# Changing a minibinder against a bacterial P-II protein

A histidine on a β-strand, with a glycine, alanines and another histidine nearby, marks this site on a bacterial P-II family nitrogen regulator. The binder is a helical protein of 78 residues. Nothing here has been assayed: all structures and effects on binding are a model's predictions.

Target: MELKKVVALVRGSVLEEVEERLRQLGVKGISVSHIKGYGEYTNLFKADRMTAHAKIEIFSEQSAVDEIVTAIIETAHCGIAGDGIVAVQPVDKVYRIRTKALIKPQEW

Starting binder: SDNWSREELLRRAEEMMALSKVDAETYPISRETFEFLLDSLESAYDEYVNSDDPDVLRVARKDMYRLMRQAERLRAAQ

Predicted structure:
């Protein structure tokens, strides 16, 4: 079974909607953190020129990745600079801490 | 310290949970989320005031309304 990590950086304004859309897809767990950064858009109001984005991290089997990525992009897309990015990374192993073992294929 | 009876353990746990409930408005989780919403609003505001692109203006204005609603809901829940 091939495992992936999906990492999305999205505008704070769309975070709630992205979370809800992922829940509707049946994504069982996500991690959300609040970040600051710069890129296509720079906050000229702040001295450090950083803009606020949300980072979403999802561990998934490969078969679900395309659907997850599409849902994030379609939900977060505004068509302007600063919309964010979605990246997909390979993951070799995912352990469940409670069981001290690799997460089994059927638990995904 | 770990020799409490069941009744004493539960009473102390309930006292701690009540303190957490009373302090929720001042604790980092709720405050951190509220500050993130305001930081996000500032980012949308900056976009709105510094652009003359109609698409950027439309999106930034929508974002500002959405973020203000989210912040008000969070504040009202506290």
């Amino acid at each position: 079974m091939e495992l992936k990590k999906v990492v999305a950086l999205v505008r704070g304004s769309v975070l709630e909607e992205v979370e809800e859309r992922l829940r509707q897809l049946g994504v069982k767990g996500i991690s959300v953190s609040h970040i600051k950064g710069y890129g296509e858009y720079t906050n000229l109001f702040k001295a450090d020129r950083m803009t606020a984005h949300a980072k979403i991290e999802i561990f998934s089997e490969q078969s679900a990745v395309d659907e997850i990525v599409t849902a994030i992009i379609e939900t977060a897309h505004c068509g302007i600079a600063g919309d964010g990015i979605v990246a997909v990374q390979p993951v070799d192993k995912v352990y469940r801490i409670r069981t001290k073992a690799l997460i089994k294929p059927q638990e995904w | 310290s770990d020799n409490w009876s069941r009744e004493e353990l539960l009473r102390r746990a309930e006292e701690m949970m009540a303190l957490s409930k009373v302090d929720a408005e001042t604790y980092p989780i709720s405050r951190e989320t509220f500050e993130f919403l305001l930081d996000s609003l500032e980012s949308a505001y900056d976009e709105y005031v510094n652009s003359d692109d109609p698409d950027v203006l439309r999106v930034a204005r929508k974002d500002m309304y959405r973020l203000m609603r989210q912040a008000e809901r969070l504040r009202a829940a506290q």

On the binder's second helix, Glu32 meets that histidine, target His34, and Phe36 lies beside it, while Asp39 and Glu47 pair with target Lys36 and Arg11. The third helix contacts target Ser13, Glu16, Cys78 and Ile80. Each trial changes the parent, meaning the best design so far.

## Trial 1: Phe36 to His

Binding after Phe36 to His is predicted to be worse than the parent's. The binder's phenyl ring packs against target Gly12, His34, His53 and Ala54. Histidine is smaller and more polar, which probably suits that patch less well, and the variant cannot be placed reliably.

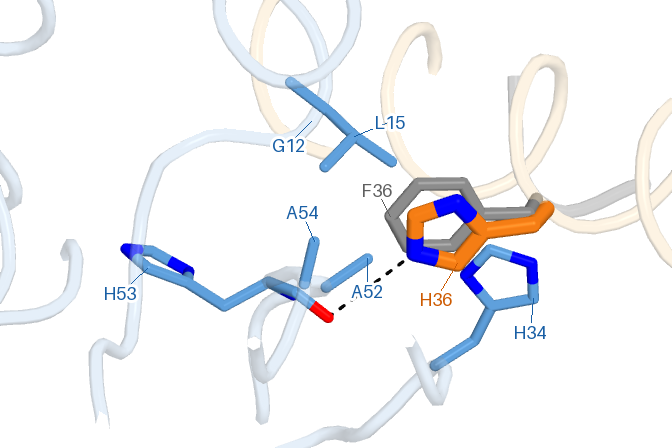
Phe36 to His near target Gly12, His34 and Ala54, with the old side chain gray, the new one orange and target residues blue. The close-ups each come from a single predicted structure, whose polar contacts are dashed; some don't hold up in repeat predictions, and the text doesn't count them.

## Trial 2: Glu32 to Leu

Predicted affinity after Glu32 to Leu stands below the parent's. The binder's glutamate both rests on target His34 and hydrogen-bonds to it. Leucine cannot form that bond, a plausible reason why no dependable complex emerges.

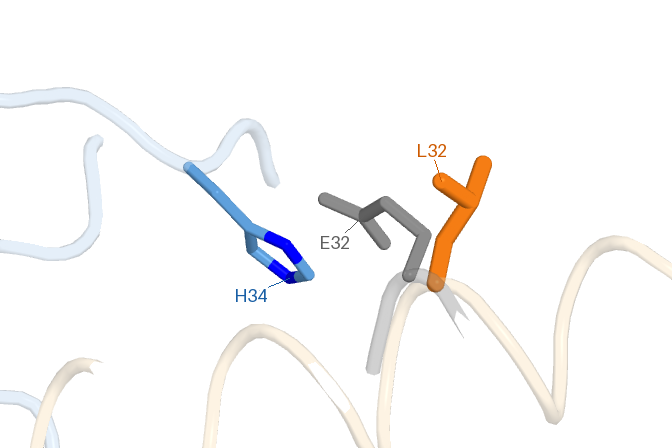
Glu32 to Leu beside target His34.

## Trial 3: Phe36 to Met

The Phe36 to Met change seems to hurt predicted binding. Methionine is hydrophobic, but it trades a flat, rigid ring for a flexible chain, and the binder's position becomes uncertain. Hydrophobicity alone is apparently not enough here.

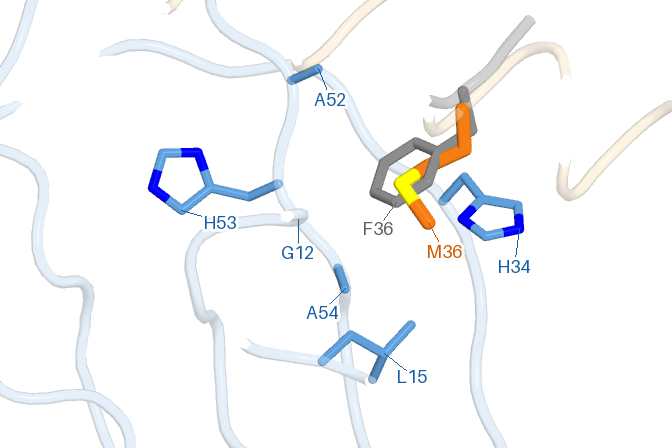
Phe36 to Met near target Gly12, His34, His53 and Ala54.

## Trial 4: Leu37 to Lys and Ser43 to Asp

With Leu37 to Lys and Ser43 to Asp, modelled binding is better than the parent's. On the binder, Leu37 has no steady partner, whereas Lys37 forms a salt bridge with target Glu16. Asp43 keeps the serine's hydrogen bond to the backbone of target Ala52, and adds a hydrogen bond to target Asn43, a salt bridge with Lys46 and packing on Thr51.

Nearby, binder Phe36 gains target Ala52 and binder Asp46 bonds to target Asn43. Binder Asp39 gives up its salt bridge with target Lys36 and gains a backbone hydrogen bond with target Lys46. Both new charges find opposite charges, so either or both may account for the gain. Both carry forward.

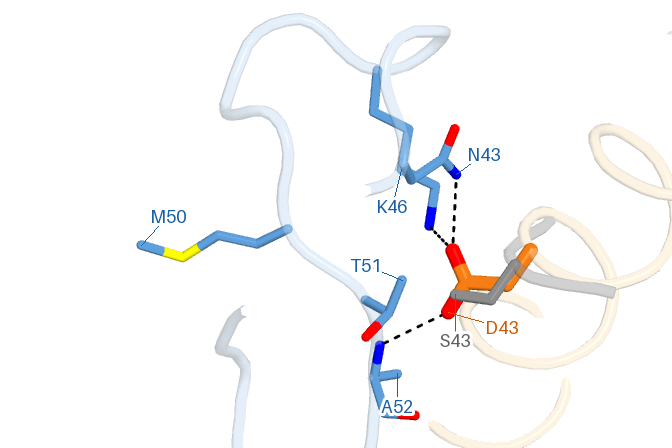
Ser43 to Asp among target Asn43, Lys46, Thr51 and Ala52.

## Trial 5: Ala18 to Glu and Val49 to Ser

Computed affinity after Ala18 to Glu and Val49 to Ser stands about level with the parent's. These positions, on the binder's first and second helices, have no steady target contact before or after. The parent stays.

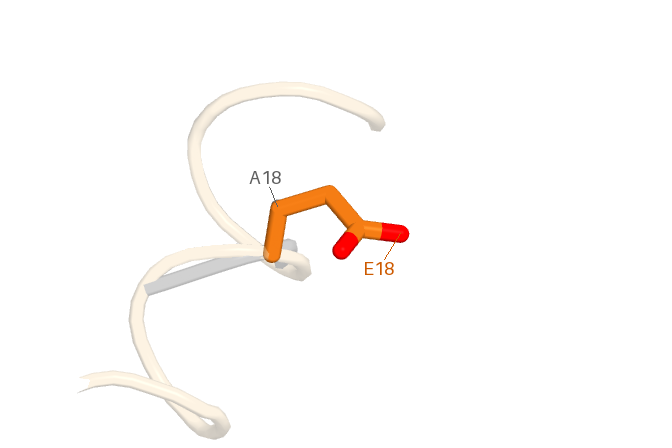
Ala18 to Glu, with no target residue close enough to show.

## Trial 6: Ala18 to Glu and Met64 to Ile

Together, Ala18 to Glu and Met64 to Ile seem to do little to predicted binding. Neither position engages the target. Binder Ser40 settles against target Gly12, while binder Asp39 and Glu42 lose contacts with target Lys46, and binder Gln70 with target Ser13. Neither change is kept.

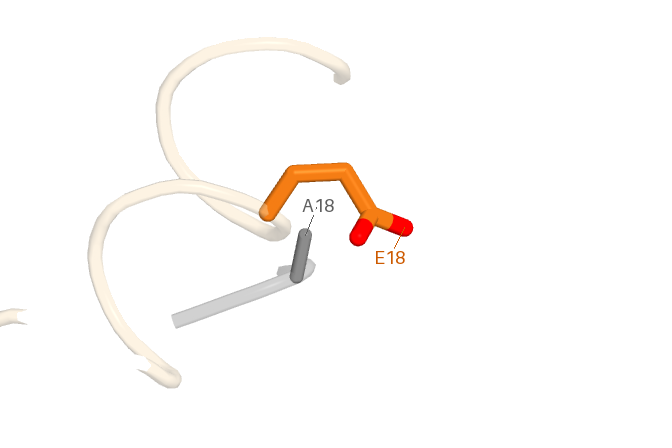
Ala18 to Glu, too far from the target for any of its residues to appear.

## Trial 7: Asp63 to Ser and Leu67 to Arg

Binding after Asp63 to Ser and Leu67 to Arg is expected to be worse than the parent's. Both original third-helix residues pack on target Ser13. Serine keeps the aspartate's hydrogen bond there, and arginine reaches target Glu16 and the Gly12 backbone, but neither retains the packing.

Among other shifts, binder Glu47 loses its salt bridge with target Arg11, and binder Gln70 its bond to the Ser13 backbone. The new polar contacts may not repay these losses, though neither change can be blamed alone.

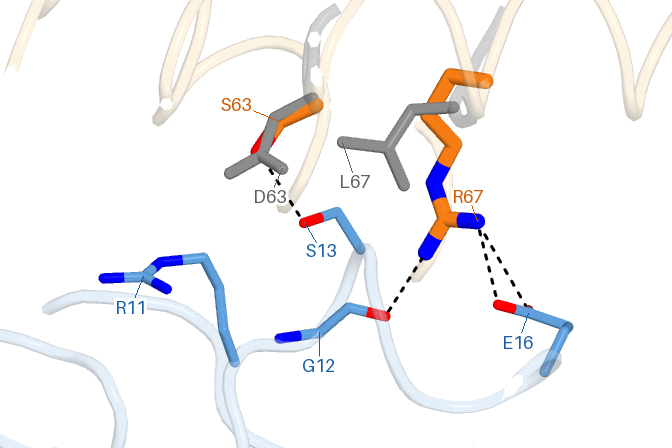
Leu67 to Arg and Asp63 to Ser near target Arg11, Gly12, Ser13 and Glu16.

## Trial 8: Asp46 to Ala

Modelled affinity after Asp46 to Ala stands roughly level with the parent's. Alanine still touches target Phe45 but loses the hydrogen bond to target Asn43, suggesting that this bond contributes little. The parent keeps its aspartate.

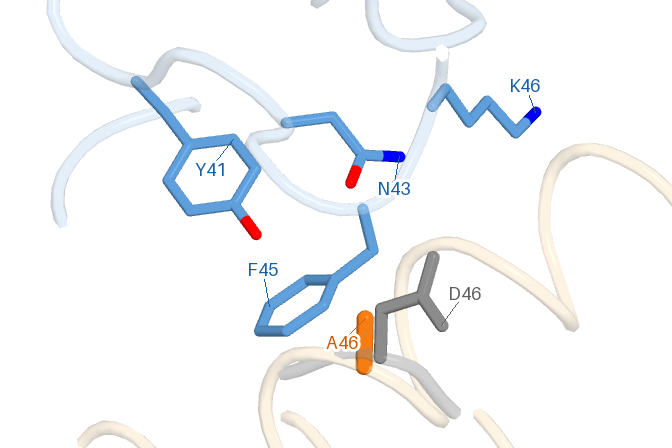
Asp46 to Ala beside target Asn43 and Phe45.

## Trial 9: Ser40 to Asn

The Ser40 to Asn change appears to hurt computed binding. The binder's serine only grazes target Gly12 and Ala52, while asparagine packs on Gly12 and hydrogen-bonds to its backbone. These added contacts do not explain the decline; perhaps the larger side chain crowds a close approach.

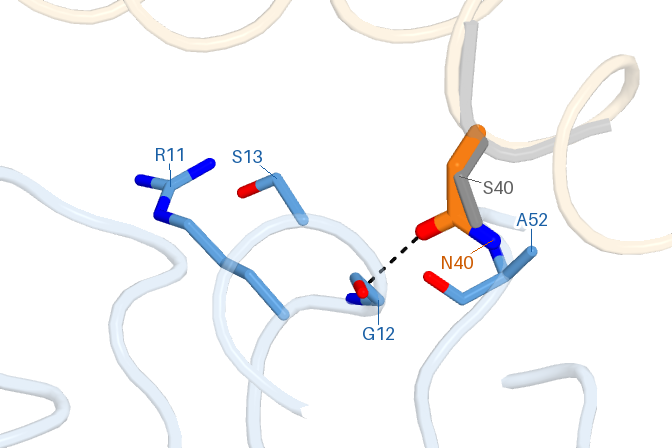
Ser40 to Asn near target Gly12 and Ala52.

## Trial 10: Glu32 to Arg and Asp63 to Glu

Predicted binding after Glu32 to Arg and Asp63 to Glu is worse than the parent's. One change reverses the charge facing target His34, and the other lengthens the acid bonded to target Ser13. The resulting complex is too uncertain to show which matters, although trial 2 makes the loss of binder Glu32 a suspect.

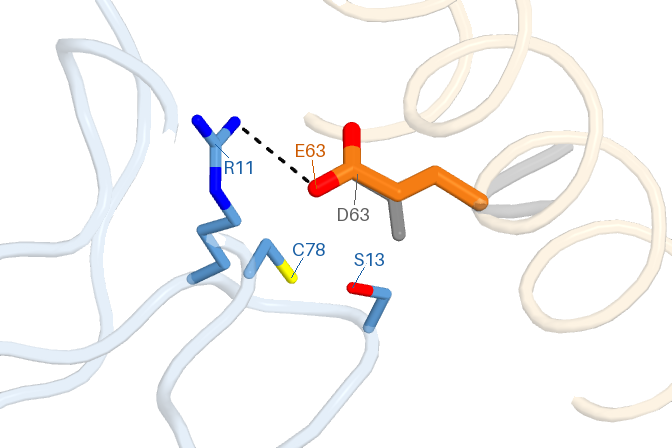
Asp63 to Glu near target Arg11, Ser13 and Cys78.

## Trial 11: Phe36 to Leu and Lys37 to Leu

With Phe36 to Leu and Lys37 to Leu, expected affinity stands below the parent's. Binder Leu36 covers target His34 and Ala54 but misses Gly12, Ala52 and His53, and restoring Leu37 removes its salt bridge to target Glu16. Binder Glu32 also loses its hydrogen bond to target His34, which binder Asp39 now engages. Either change could contribute to the decline.

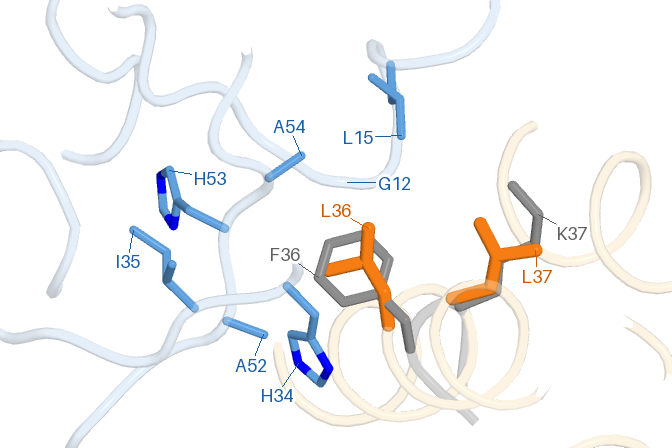
Phe36 to Leu and Lys37 to Leu near target Gly12, His34, Ala52, His53 and Ala54.

## Trial 12: Phe36 to Ser

The Phe36 to Ser change seems to hurt predicted binding severely. A small, polar side chain presumably leaves bare most of the patch that the ring covers around target His34, and no trustworthy arrangement is found.

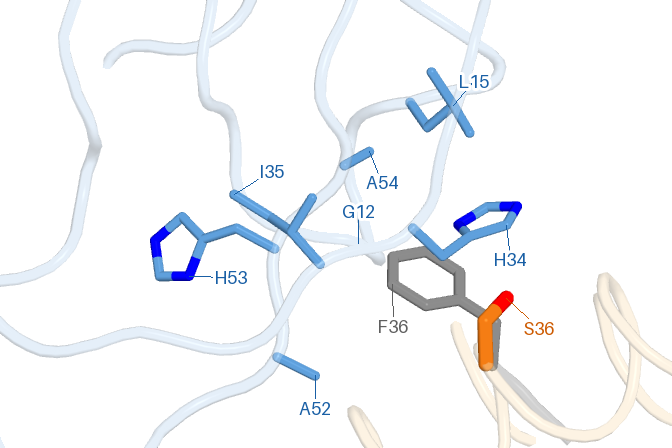
Phe36 to Ser near target Gly12, His34, His53 and Ala54.

## Trial 13: Phe36 to Gln and Lys37 to Arg

Binding after Phe36 to Gln and Lys37 to Arg is computed to be worse than the parent's, and the binder's placement is unresolved. Arginine preserves the charge that pairs with target Glu16, whereas glutamine replaces the ring with a polar amide. Earlier trials point to the missing ring, but the changes are not tested separately.

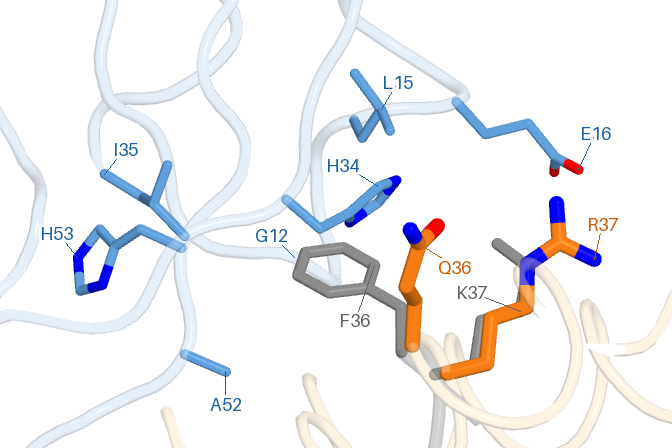
Phe36 to Gln and Lys37 to Arg near target Gly12, Glu16, His34 and His53.

## Trial 14: Glu32 to Leu and Arg66 to Lys

Predicted affinity after Glu32 to Leu and Arg66 to Lys stands below the parent's. In the parent, Arg66 rests on target Ser13 and pairs with target Glu17, but the variant's contacts cannot be read reliably. Glu32 to Leu alone has that effect in trial 2, so little is learned about the lysine.

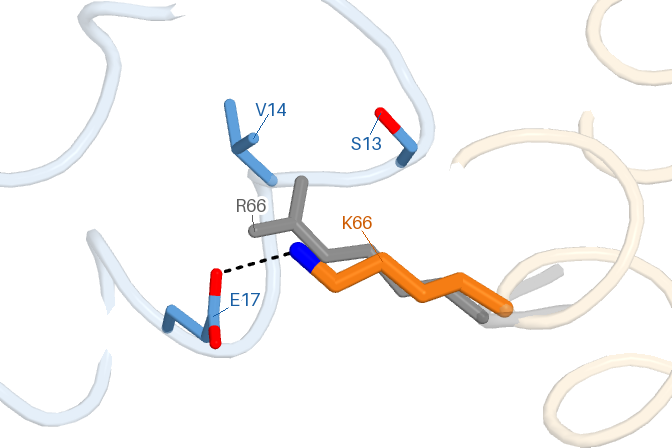
Arg66 to Lys near target Ser13, Val14 and Glu17.

## Trial 15: Ser20 to Ile

The Ser20 to Ile change seems to help predicted binding greatly, and it carries forward. Neither side chain, on the binder's first helix, makes steady contact with the target. Binder Asp39 regains its salt bridge with target Lys36, but that bridge also returns in trials 7 and 11, so the contacts do not explain the gain. Isoleucine may improve packing within the binder and steady its interface helices.

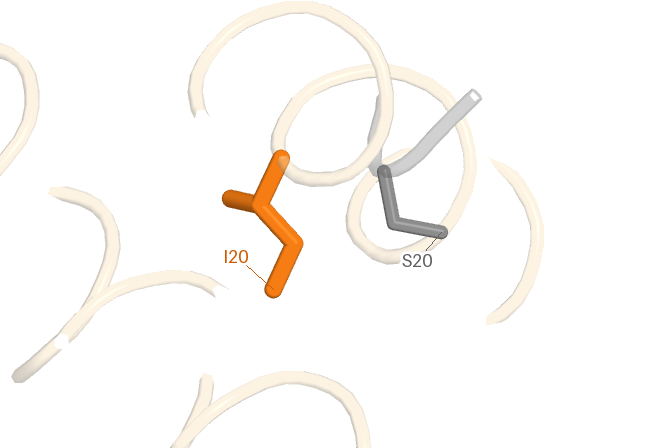
Ser20 to Ile, with the old binder overlaid on the new pose and no target residue near enough to draw.

## Trial 16: Asp46 to Gly

Modelled binding after Asp46 to Gly is on par with that of the new parent. Glycine merely brushes target Asn43 and Phe45, while binder Asp63 gains a salt bridge with target Arg11. The side chain at binder position 46 looks dispensable, but the change is not kept.

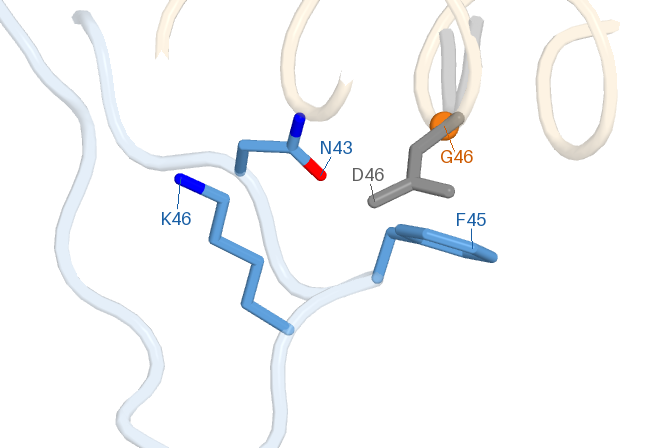
Asp46 to Gly near target Asn43, Phe45 and Lys46.

## Trial 17: Asp46 to Leu

Computed affinity after Asp46 to Leu stands about level with the parent's. Leucine exchanges the hydrogen bond to target Asn43 for packing on target Lys46 and still contacts Phe45. Extra hydrophobic bulk brings no evident benefit, and the parent stays.

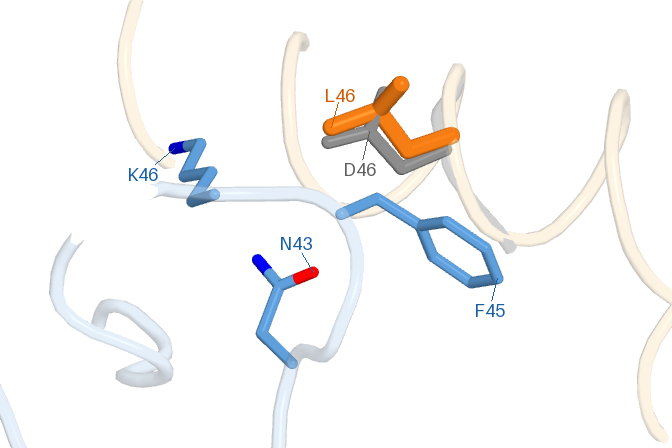
Asp46 to Leu beside target Asn43, Phe45 and Lys46.

## The resulting design

The best design is that of trial 15, combining Ser20 to Ile, Leu37 to Lys and Ser43 to Asp. Its interface is modelled with confidence, and it is predicted to bind far better than the starting binder.

Final binder: SDNWSREELLRRAEEMMALIKVDAETYPISRETFEFKLDSLEDAYDEYVNSDDPDVLRVARKDMYRLMRQAERLRAAQ

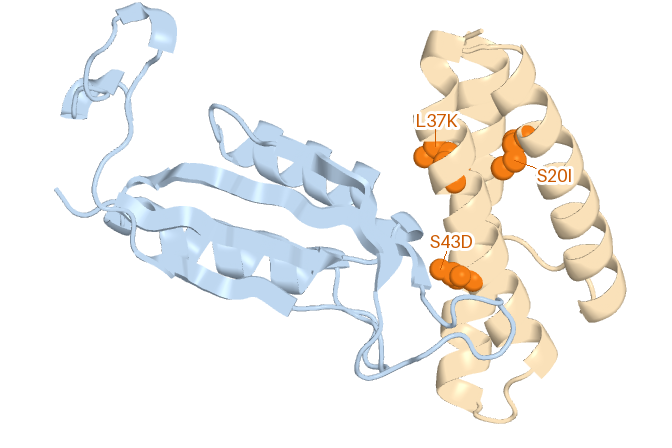
The final complex, with the target pale blue, the binder pale orange and side chains that differ from the start as orange spheres.

## What this target wants

The predictions favor phenylalanine at binder position 36, spread across target Gly12, His34 and Ala52 to Ala54, with Glu32 hydrogen-bonding to His34. Every design replacing either residue fares worse.

Around them, the predictions favor complementary charges: binder Lys37 facing target Glu16 and binder Asp43 facing target Lys46, supported as a pair. The final model also pairs binder Asp39, Glu47, Arg66 and Arg73 with target Lys36, Arg11, Glu17 and Glu16, respectively. On the third helix, binder Asp63 and Leu67 pack on target Ser13, while Val56 and Val59, never varied, cover target Ile80.

Away from the interface, isoleucine is strongly favored over serine at binder position 20. Position 46 tolerates alanine, glycine or leucine. The predictions argue against smaller, polar or flexible substitutes for Phe36, leucine at 32, asparagine at 40, and serine at 63 combined with arginine at 67.